Client: My target is a DUF4440 domain-containing protein from Pseudomonadota: MQRTKSNSAEETSRNDSIMSFEKMGDQQLWDIANPIMDNLMDASTQLDHAKHVRDFTERMKVIVTPEYFQRICQQYQAEKGYFSTRMPVAVFRRPDSVAIVWKQSFTKAPGEFVAEMVLVHKNGKYWVDHVMVF

The starting design is a 65-residue minibinder: REFVYIVEDPSKFRERIKELVREGKSDREIARIVLRELYGGYDEDEVPEIYKYLLYFLIKFLRKQ

This is the structural model for those sequences.
Amino acid sequence: MQRTKSNSAEETSRNDSIMSFEKMGDQQLWDIANPIMDNLMDASTQLDHAKHVRDFTERMKVIVTPEYFQRICQQYQAEKGYFSTRMPVAVFRRPDSVAIVWKQSFTKAPGEFVAEMVLVHKNGKYWVDHVMVF
Amino acid sequence: REFVYIVEDPSKFRERIKELVREGKSDREIARIVLRELYGGYDEDEVPEIYKYLLYFLIKFLRKQ
């Protein structure tokens, strides 16, 4: 059996206009954003830099170096513990970008924190151009 | 011309905004201060619109807490 999943460099999601963020409903955006956030948060918990920046734009990869990542993870884990419940709050759309906001809880800190992310659509793929929990 | 976004300590972001709210500053004043102090010294017109929308939402959100 050959691997016939199309070798679709040409079929790439280069059709950028097909799924403009403005045409997506909120649930579609959550369905795209949540797995991306799940991945990078799990990577943060595991101190796995390569996994953490997997979906980052090149700009973000330059910003989030292994050393910066290590420092930020050590700080929040010492101060707040680990991520727990994440609840959706808001989505803001532009034609080729979206900002997403959640409330975030932690295991060792009382109260609600803010998780935010900006996704951009480039070359038929969704990239993380910003992410922060505060 | 790239928008470079580095926050040395994310916990300071929340605290700084709440401090500026307590000082009676408007949302616009807070946004300008945050862009200068926490986002690397940008003016509002240098920032992509999606980041401005996000920043103003967060200022309003934190003001109400």

How does it sit?

Consultant: All the structures and binding effects here are computed predictions, not laboratory measurements. The binder's opening loop runs past the target's Arg59, Ile63 and His130, and its first helix meets target Met132 and Phe134. Its third helix lays Ile50, Tyr51, Leu54, Phe57, Leu58 and Phe61 across the target's strands, while binder Glu49 and Tyr53 engage target Arg94. Each variant is compared with the reference, meaning the best design so far.

Client: What does V4A+F57M do?

Consultant: The modelled interface deteriorates sharply. Binder Phe57 covers the target's Val89, Ala90, Phe92 and Val101, whereas methionine only grazes Ala90. In the loop, alanine still reaches target Ile63. Losing the broad ring is the likelier cause, though the swaps are not tested separately.

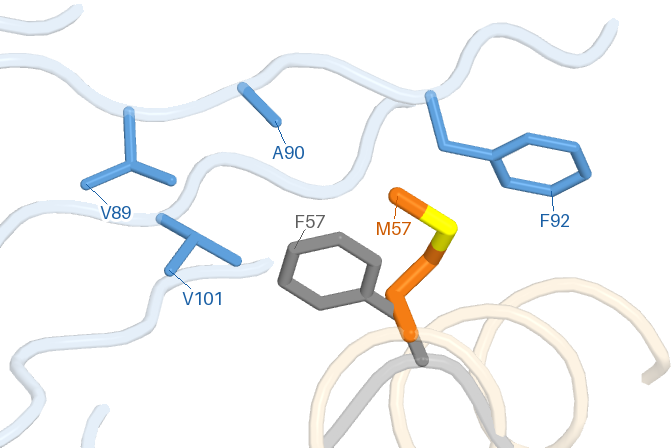
F57M beside target Val89, Ala90, Phe92 and Val101, with the old side chain gray, the new one orange and target residues blue. Throughout, dashed lines are the polar contacts of just the one model drawn; some don't hold up in repeat predictions, and the text doesn't count them.

Client: And Y53D+K60S?

Consultant: The modelled interface improves, and this becomes the reference. In the third helix, Asp53 replaces tyrosine's hydrogen bond to target Arg94 with a salt bridge and also touches target Phe92. Binder position 60 has no steady contact either way, so the charge pairing plausibly helps, but the result belongs to both swaps.

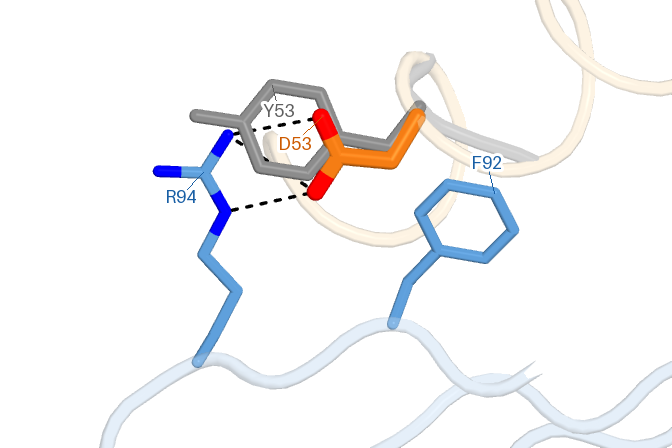
Y53D with target Phe92 and Arg94.

Client: What about E49D, a turn away?

Consultant: That leaves the modelled interface about the same, and the reference stands. The shorter acid still rests against target Arg94 and keeps the salt bridge.

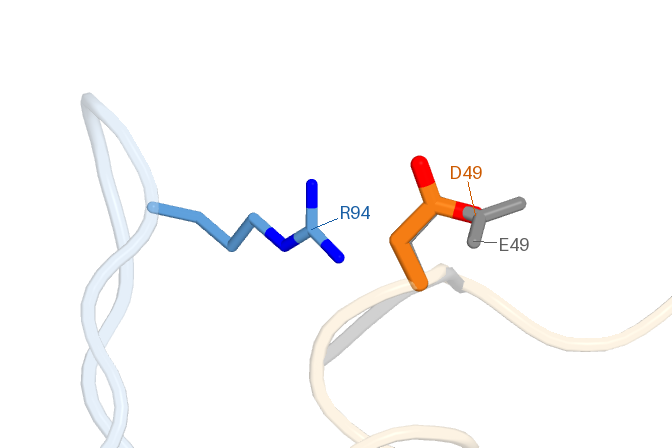
E49D next to target Arg94.

Client: How does Y5D fare in the opening loop?

Consultant: The modelled interface holds level, so the swap is not kept. Tyrosine leans on the target's His130 and Met132. Aspartate gives up Met132, but hydrogen-bonds to His130 and forms a salt bridge with target Arg59, apparently an even trade.

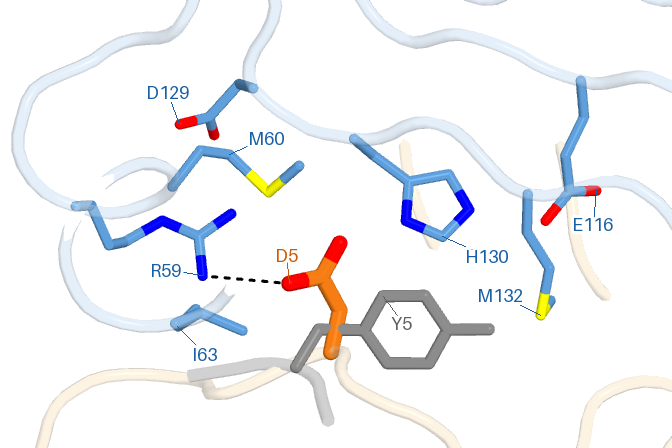
Y5D near target Arg59, His130 and Met132.

Client: And Y5P?

Consultant: With proline the modelled interface improves, and the swap is carried forward. Binder Pro5 nestles against target Arg59 and His130, with a backbone hydrogen bond to the latter. Binder Glu2 gains a salt bridge to Arg59, although the loop loses contacts from Val4 and Val7. Proline restricts the backbone, which may favor a loop shape that suits this surface.

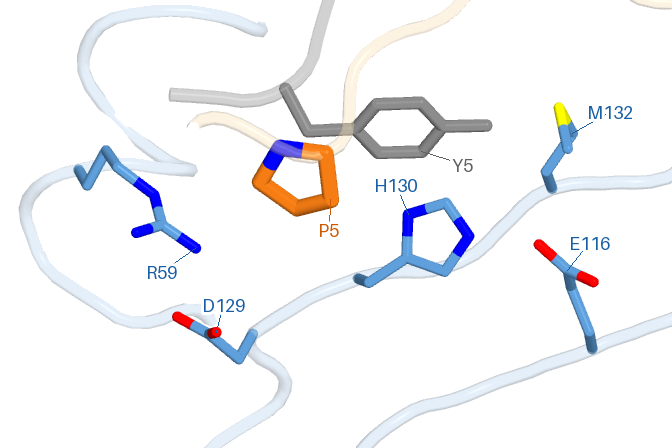
Y5P near target Arg59, His130 and Met132.

Client: What happens with P10L+E49W+L58R?

Consultant: The modelled interface deteriorates badly. Binder Trp49 still touches target Arg94 but cannot form the salt bridge. Binder Arg58 pairs with target Glu116, yet gives up leucine's contact with target Val101, and in the first helix Leu10 lacks proline's contact with target Phe134. The new charge pair seems not to repay these losses, though no single swap can be blamed.

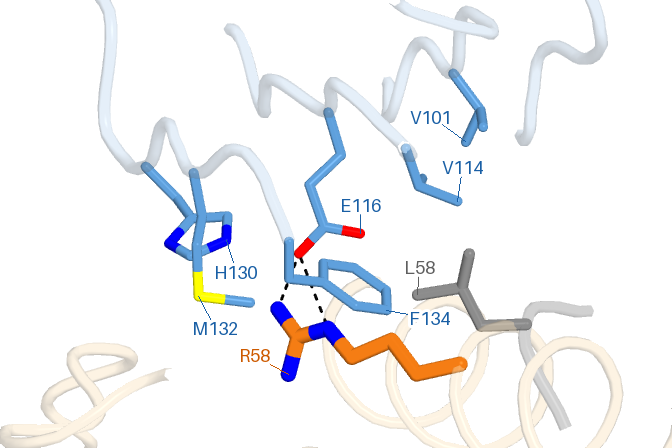
L58R among target Val101, Glu116, His130 and Phe134.

Client: How does E49D do now that Pro5 is present?

Consultant: Again the modelled interface is essentially unchanged, and Glu49 stays. Either acid pairs with target Arg94, suggesting that side-chain length matters little here.

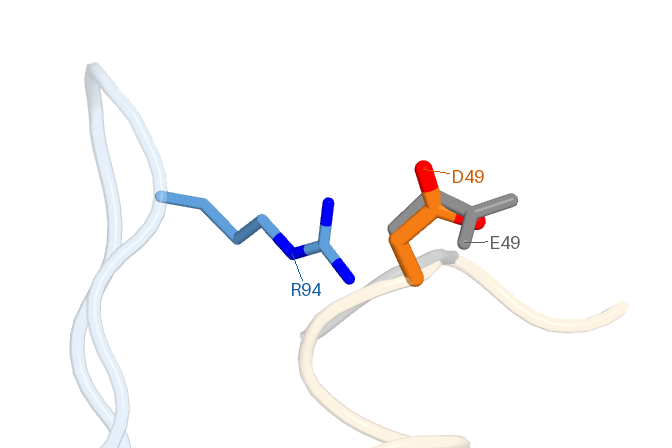
E49D facing target Arg94.

Client: What about V7I+I50T+L54Y?

Consultant: The modelled interface deteriorates severely, and the binder has no reliable placement, so the new contacts cannot be read. In the reference, Val7 touches target Met132, Ile50 fills a patch around target Phe92, Val98 and Ala99, and Leu54 sits against target Ala99 and Glu116. Threonine may be too small and polar for its site, or tyrosine too bulky.

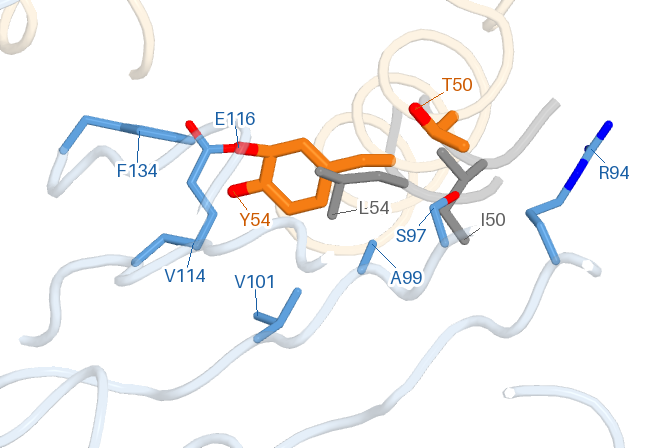
I50T+L54Y with target Arg94, Ala99, Val101 and Glu116.

Client: And D43S?

Consultant: It makes little difference to the modelled interface and is not kept. Neither side chain at this binder loop position makes lasting contact with the target.

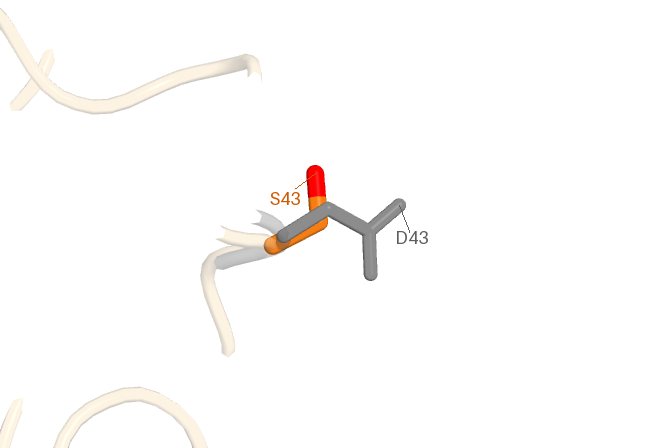
D43S, with no target residue near enough to draw.

Client: What comes of E2Q+Y51W+L54V?

Consultant: A large deterioration of the modelled interface. Neutral Gln2 loses the salt bridge to target Arg59. Binder Trp51 still meets target His130, but lacks tyrosine's hydrogen bonds to target Asp129 and its contact with target Val118. The shorter Val54 no longer reaches target Ala99. Any of these losses could contribute.

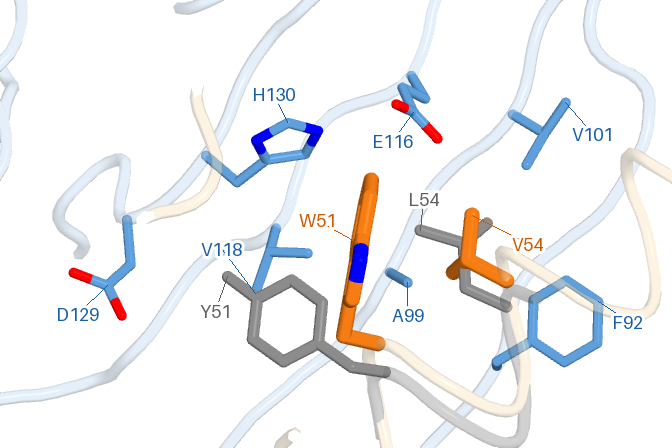
Y51W+L54V near target Ala99, Val118, Asp129 and His130.

Client: How about D53G+L54R+F61E?

Consultant: Here the modelled interface deteriorates drastically, with no dependable binding position. These third-helix swaps remove the acid paired with target Arg94, the leucine against target Ala99 and Glu116, and the ring lying on target Lys103 and Val114. Charges may suit those packed sites poorly, and glycine can destabilize a helix, but both explanations are inferences.

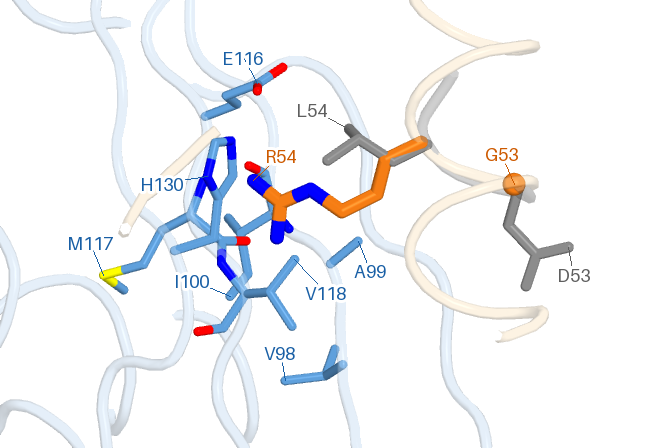
D53G+L54R laid onto the earlier design's pose, near target Ala99, Glu116 and Val118.

Client: And F3Q+V4M+I50L?

Consultant: The modelled interface deteriorates. Binder Leu50 keeps most of isoleucine's contacts, and Met4, like valine, only brushes the target. Binder Gln3 loses the backbone hydrogen bond to target Arg59, while Glu2's salt bridge and Pro5's hydrogen bond also go. That points toward a disturbed binder loop, without clearing Leu50.

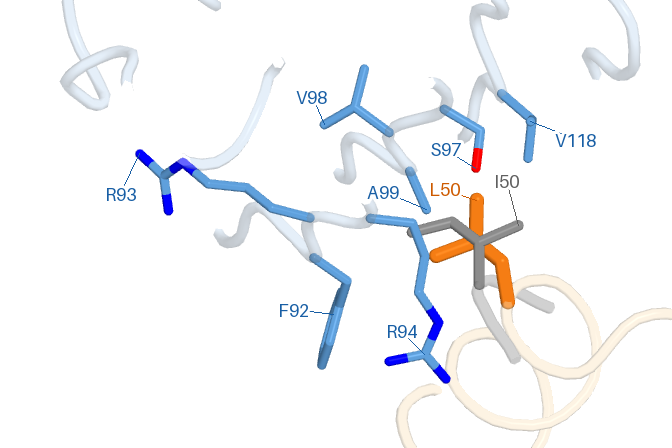
I50L against target Phe92, Arg94, Val98 and Ala99.

Client: What does D53E do?

Consultant: The modelled interface stays much as it is, so Asp53 remains. Glutamate preserves the contact with target Phe92 and the salt bridge to target Arg94. Binder Glu49 lets go of that arginine, hinting that one acidic partner may suffice.

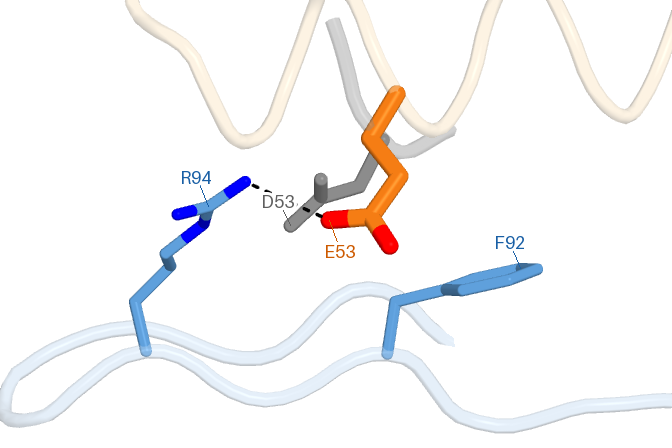
D53E beside target Phe92 and Arg94.

Client: And V7L?

Consultant: There is no real change in the modelled interface, and the reference stands. Leucine touches target Met132 as valine does, and the extra bulk brings no evident benefit.

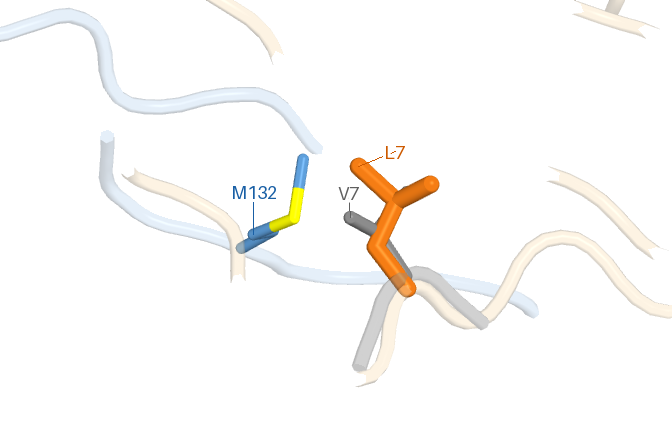
V7L next to target Met132.

Client: What about I6V+V7P+F13L?

Consultant: The modelled interface improves, making this the reference. In the binder loop, position 6 shifts from target Ile63 to Met132, while Pro7 moves from Met132 to target Phe134 and gains a backbone hydrogen bond to target Tyr68. In the first helix, Leu13 keeps Phe134 but releases Met132. Binder Glu8 regains a backbone hydrogen bond to target Arg71, though Pro5 loses its bond to target His130. Another proline may help set the loop's shape, but the swaps share the credit.

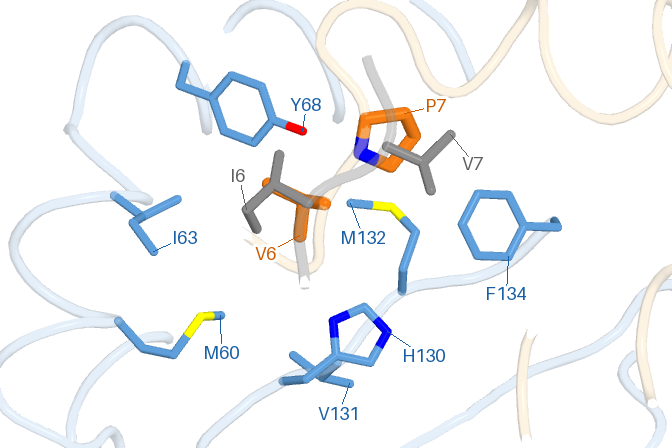
I6V+V7P among target Ile63, Tyr68, Met132 and Phe134.

Client: How does P5F+D9N fare?

Consultant: In this variant the modelled interface deteriorates. Binder Phe5 makes a backbone hydrogen bond to target His130 but loses proline's snug contact there, and binder Glu2 parts from target Arg59. Position 9 only skims the target either way. This fits a shaping role for Pro5, without proving it.

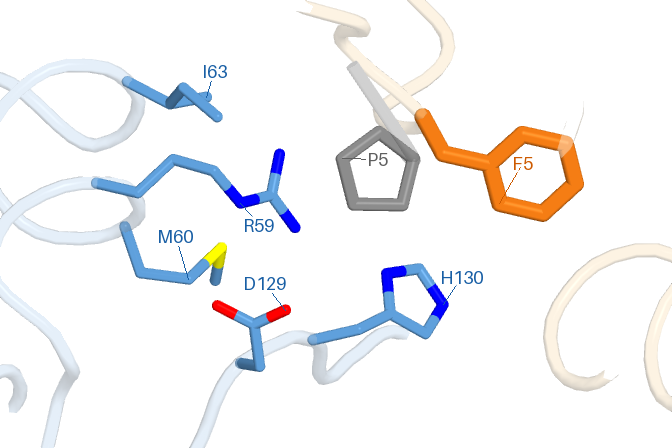
P5F near target Arg59, Ile63 and His130.

Client: And E49D+L58R+Q65N?

Consultant: The modelled interface deteriorates. Binder Asp49 and Arg58 gain salt bridges to target Arg94 and Glu116 respectively, but Arg58 loses leucine's contact with target Val114. At the binder's tip, Asn65 drops glutamine's hydrogen bond to the backbone of target Glu112, and binder Pro7 leaves target Tyr68 and Phe134. Both variants with Arg58 do worse, suggesting that leucine suits this largely nonpolar spot, although each carries other swaps.

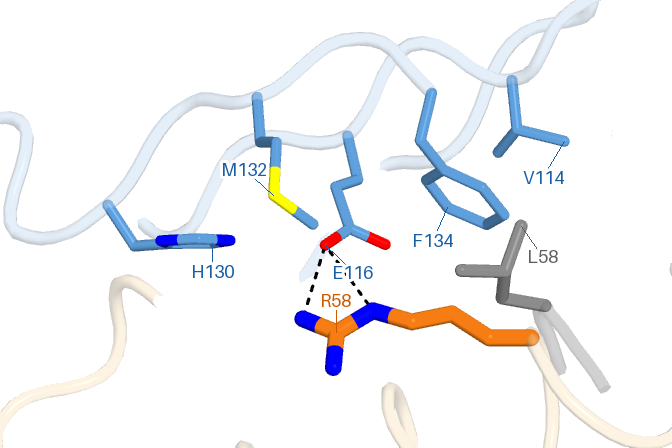
L58R with target Val114, Glu116, Met132 and Phe134.

Client: What happens with S11N+L13M+L54E?

Consultant: The modelled interface deteriorates steeply. In the first helix, Asn11 gains a hydrogen bond to target Gln75, and Met13 keeps the contact with target Phe134. Binder Glu54 occupies leucine's site and adds hydrogen bonds to target His130 and the backbone of target Met117, but it puts a negative charge close to target Glu116. Repulsion and the cost of burying an acid probably outweigh the added bonds.

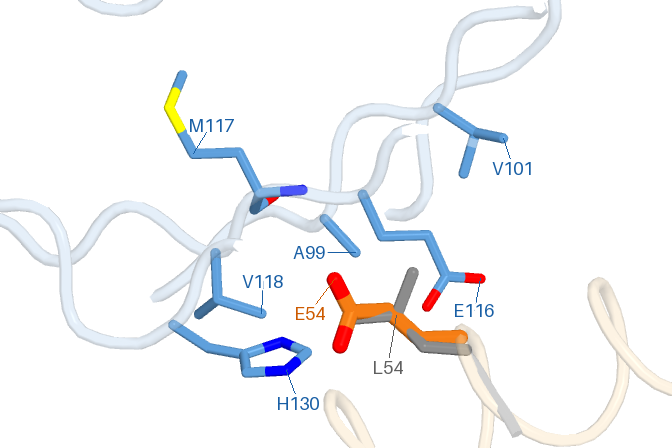
L54E among target Ala99, Glu116, Met117 and His130.

Client: Which design is best overall?

Consultant: The one carrying Y5P+I6V+V7P+F13L+Y53D+K60S. Its modelled interface improves greatly on the start and is predicted with confidence. Its sequence is: REFVPVPEDPSKLRERIKELVREGKSDREIARIVLRELYGGYDEDEVPEIYKDLLYFLISFLRKQ

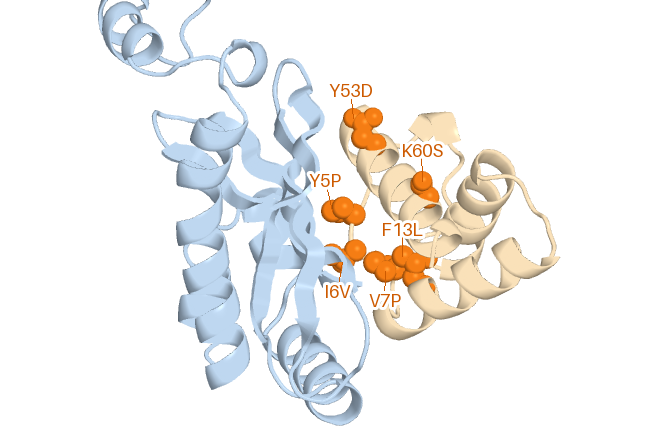
The final complex, with the target pale blue, the binder pale orange and side chains that differ from the start as orange spheres.

Client: So what does this target want from a binder?

Consultant: The predictions favor a largely nonpolar helix face against the target's strands. On the binder, that means branched Ile50 by target Phe92 and Val98, leucines at 54 and 58, and aromatic rings at 57 and 61, with Tyr51 hydrogen-bonding to target Asp129. At the edge, they favor an acid of either length at binder position 53 to pair with target Arg94, and accept either acid at 49.

They also favor an opening loop with prolines at 5 and 7, backbone hydrogen bonds to the target's Arg59, Tyr68 and Arg71, and binder Glu2 paired with Arg59.

The things to avoid are less certain, because they come from combined swaps: charge at binder positions 54 or 58, a larger or smaller residue at 54, a polar one at 50, and the loss of Tyr51 or Phe57. In these models, extra salt bridges and hydrogen bonds do not rescue a variant that puts charge into the nonpolar face.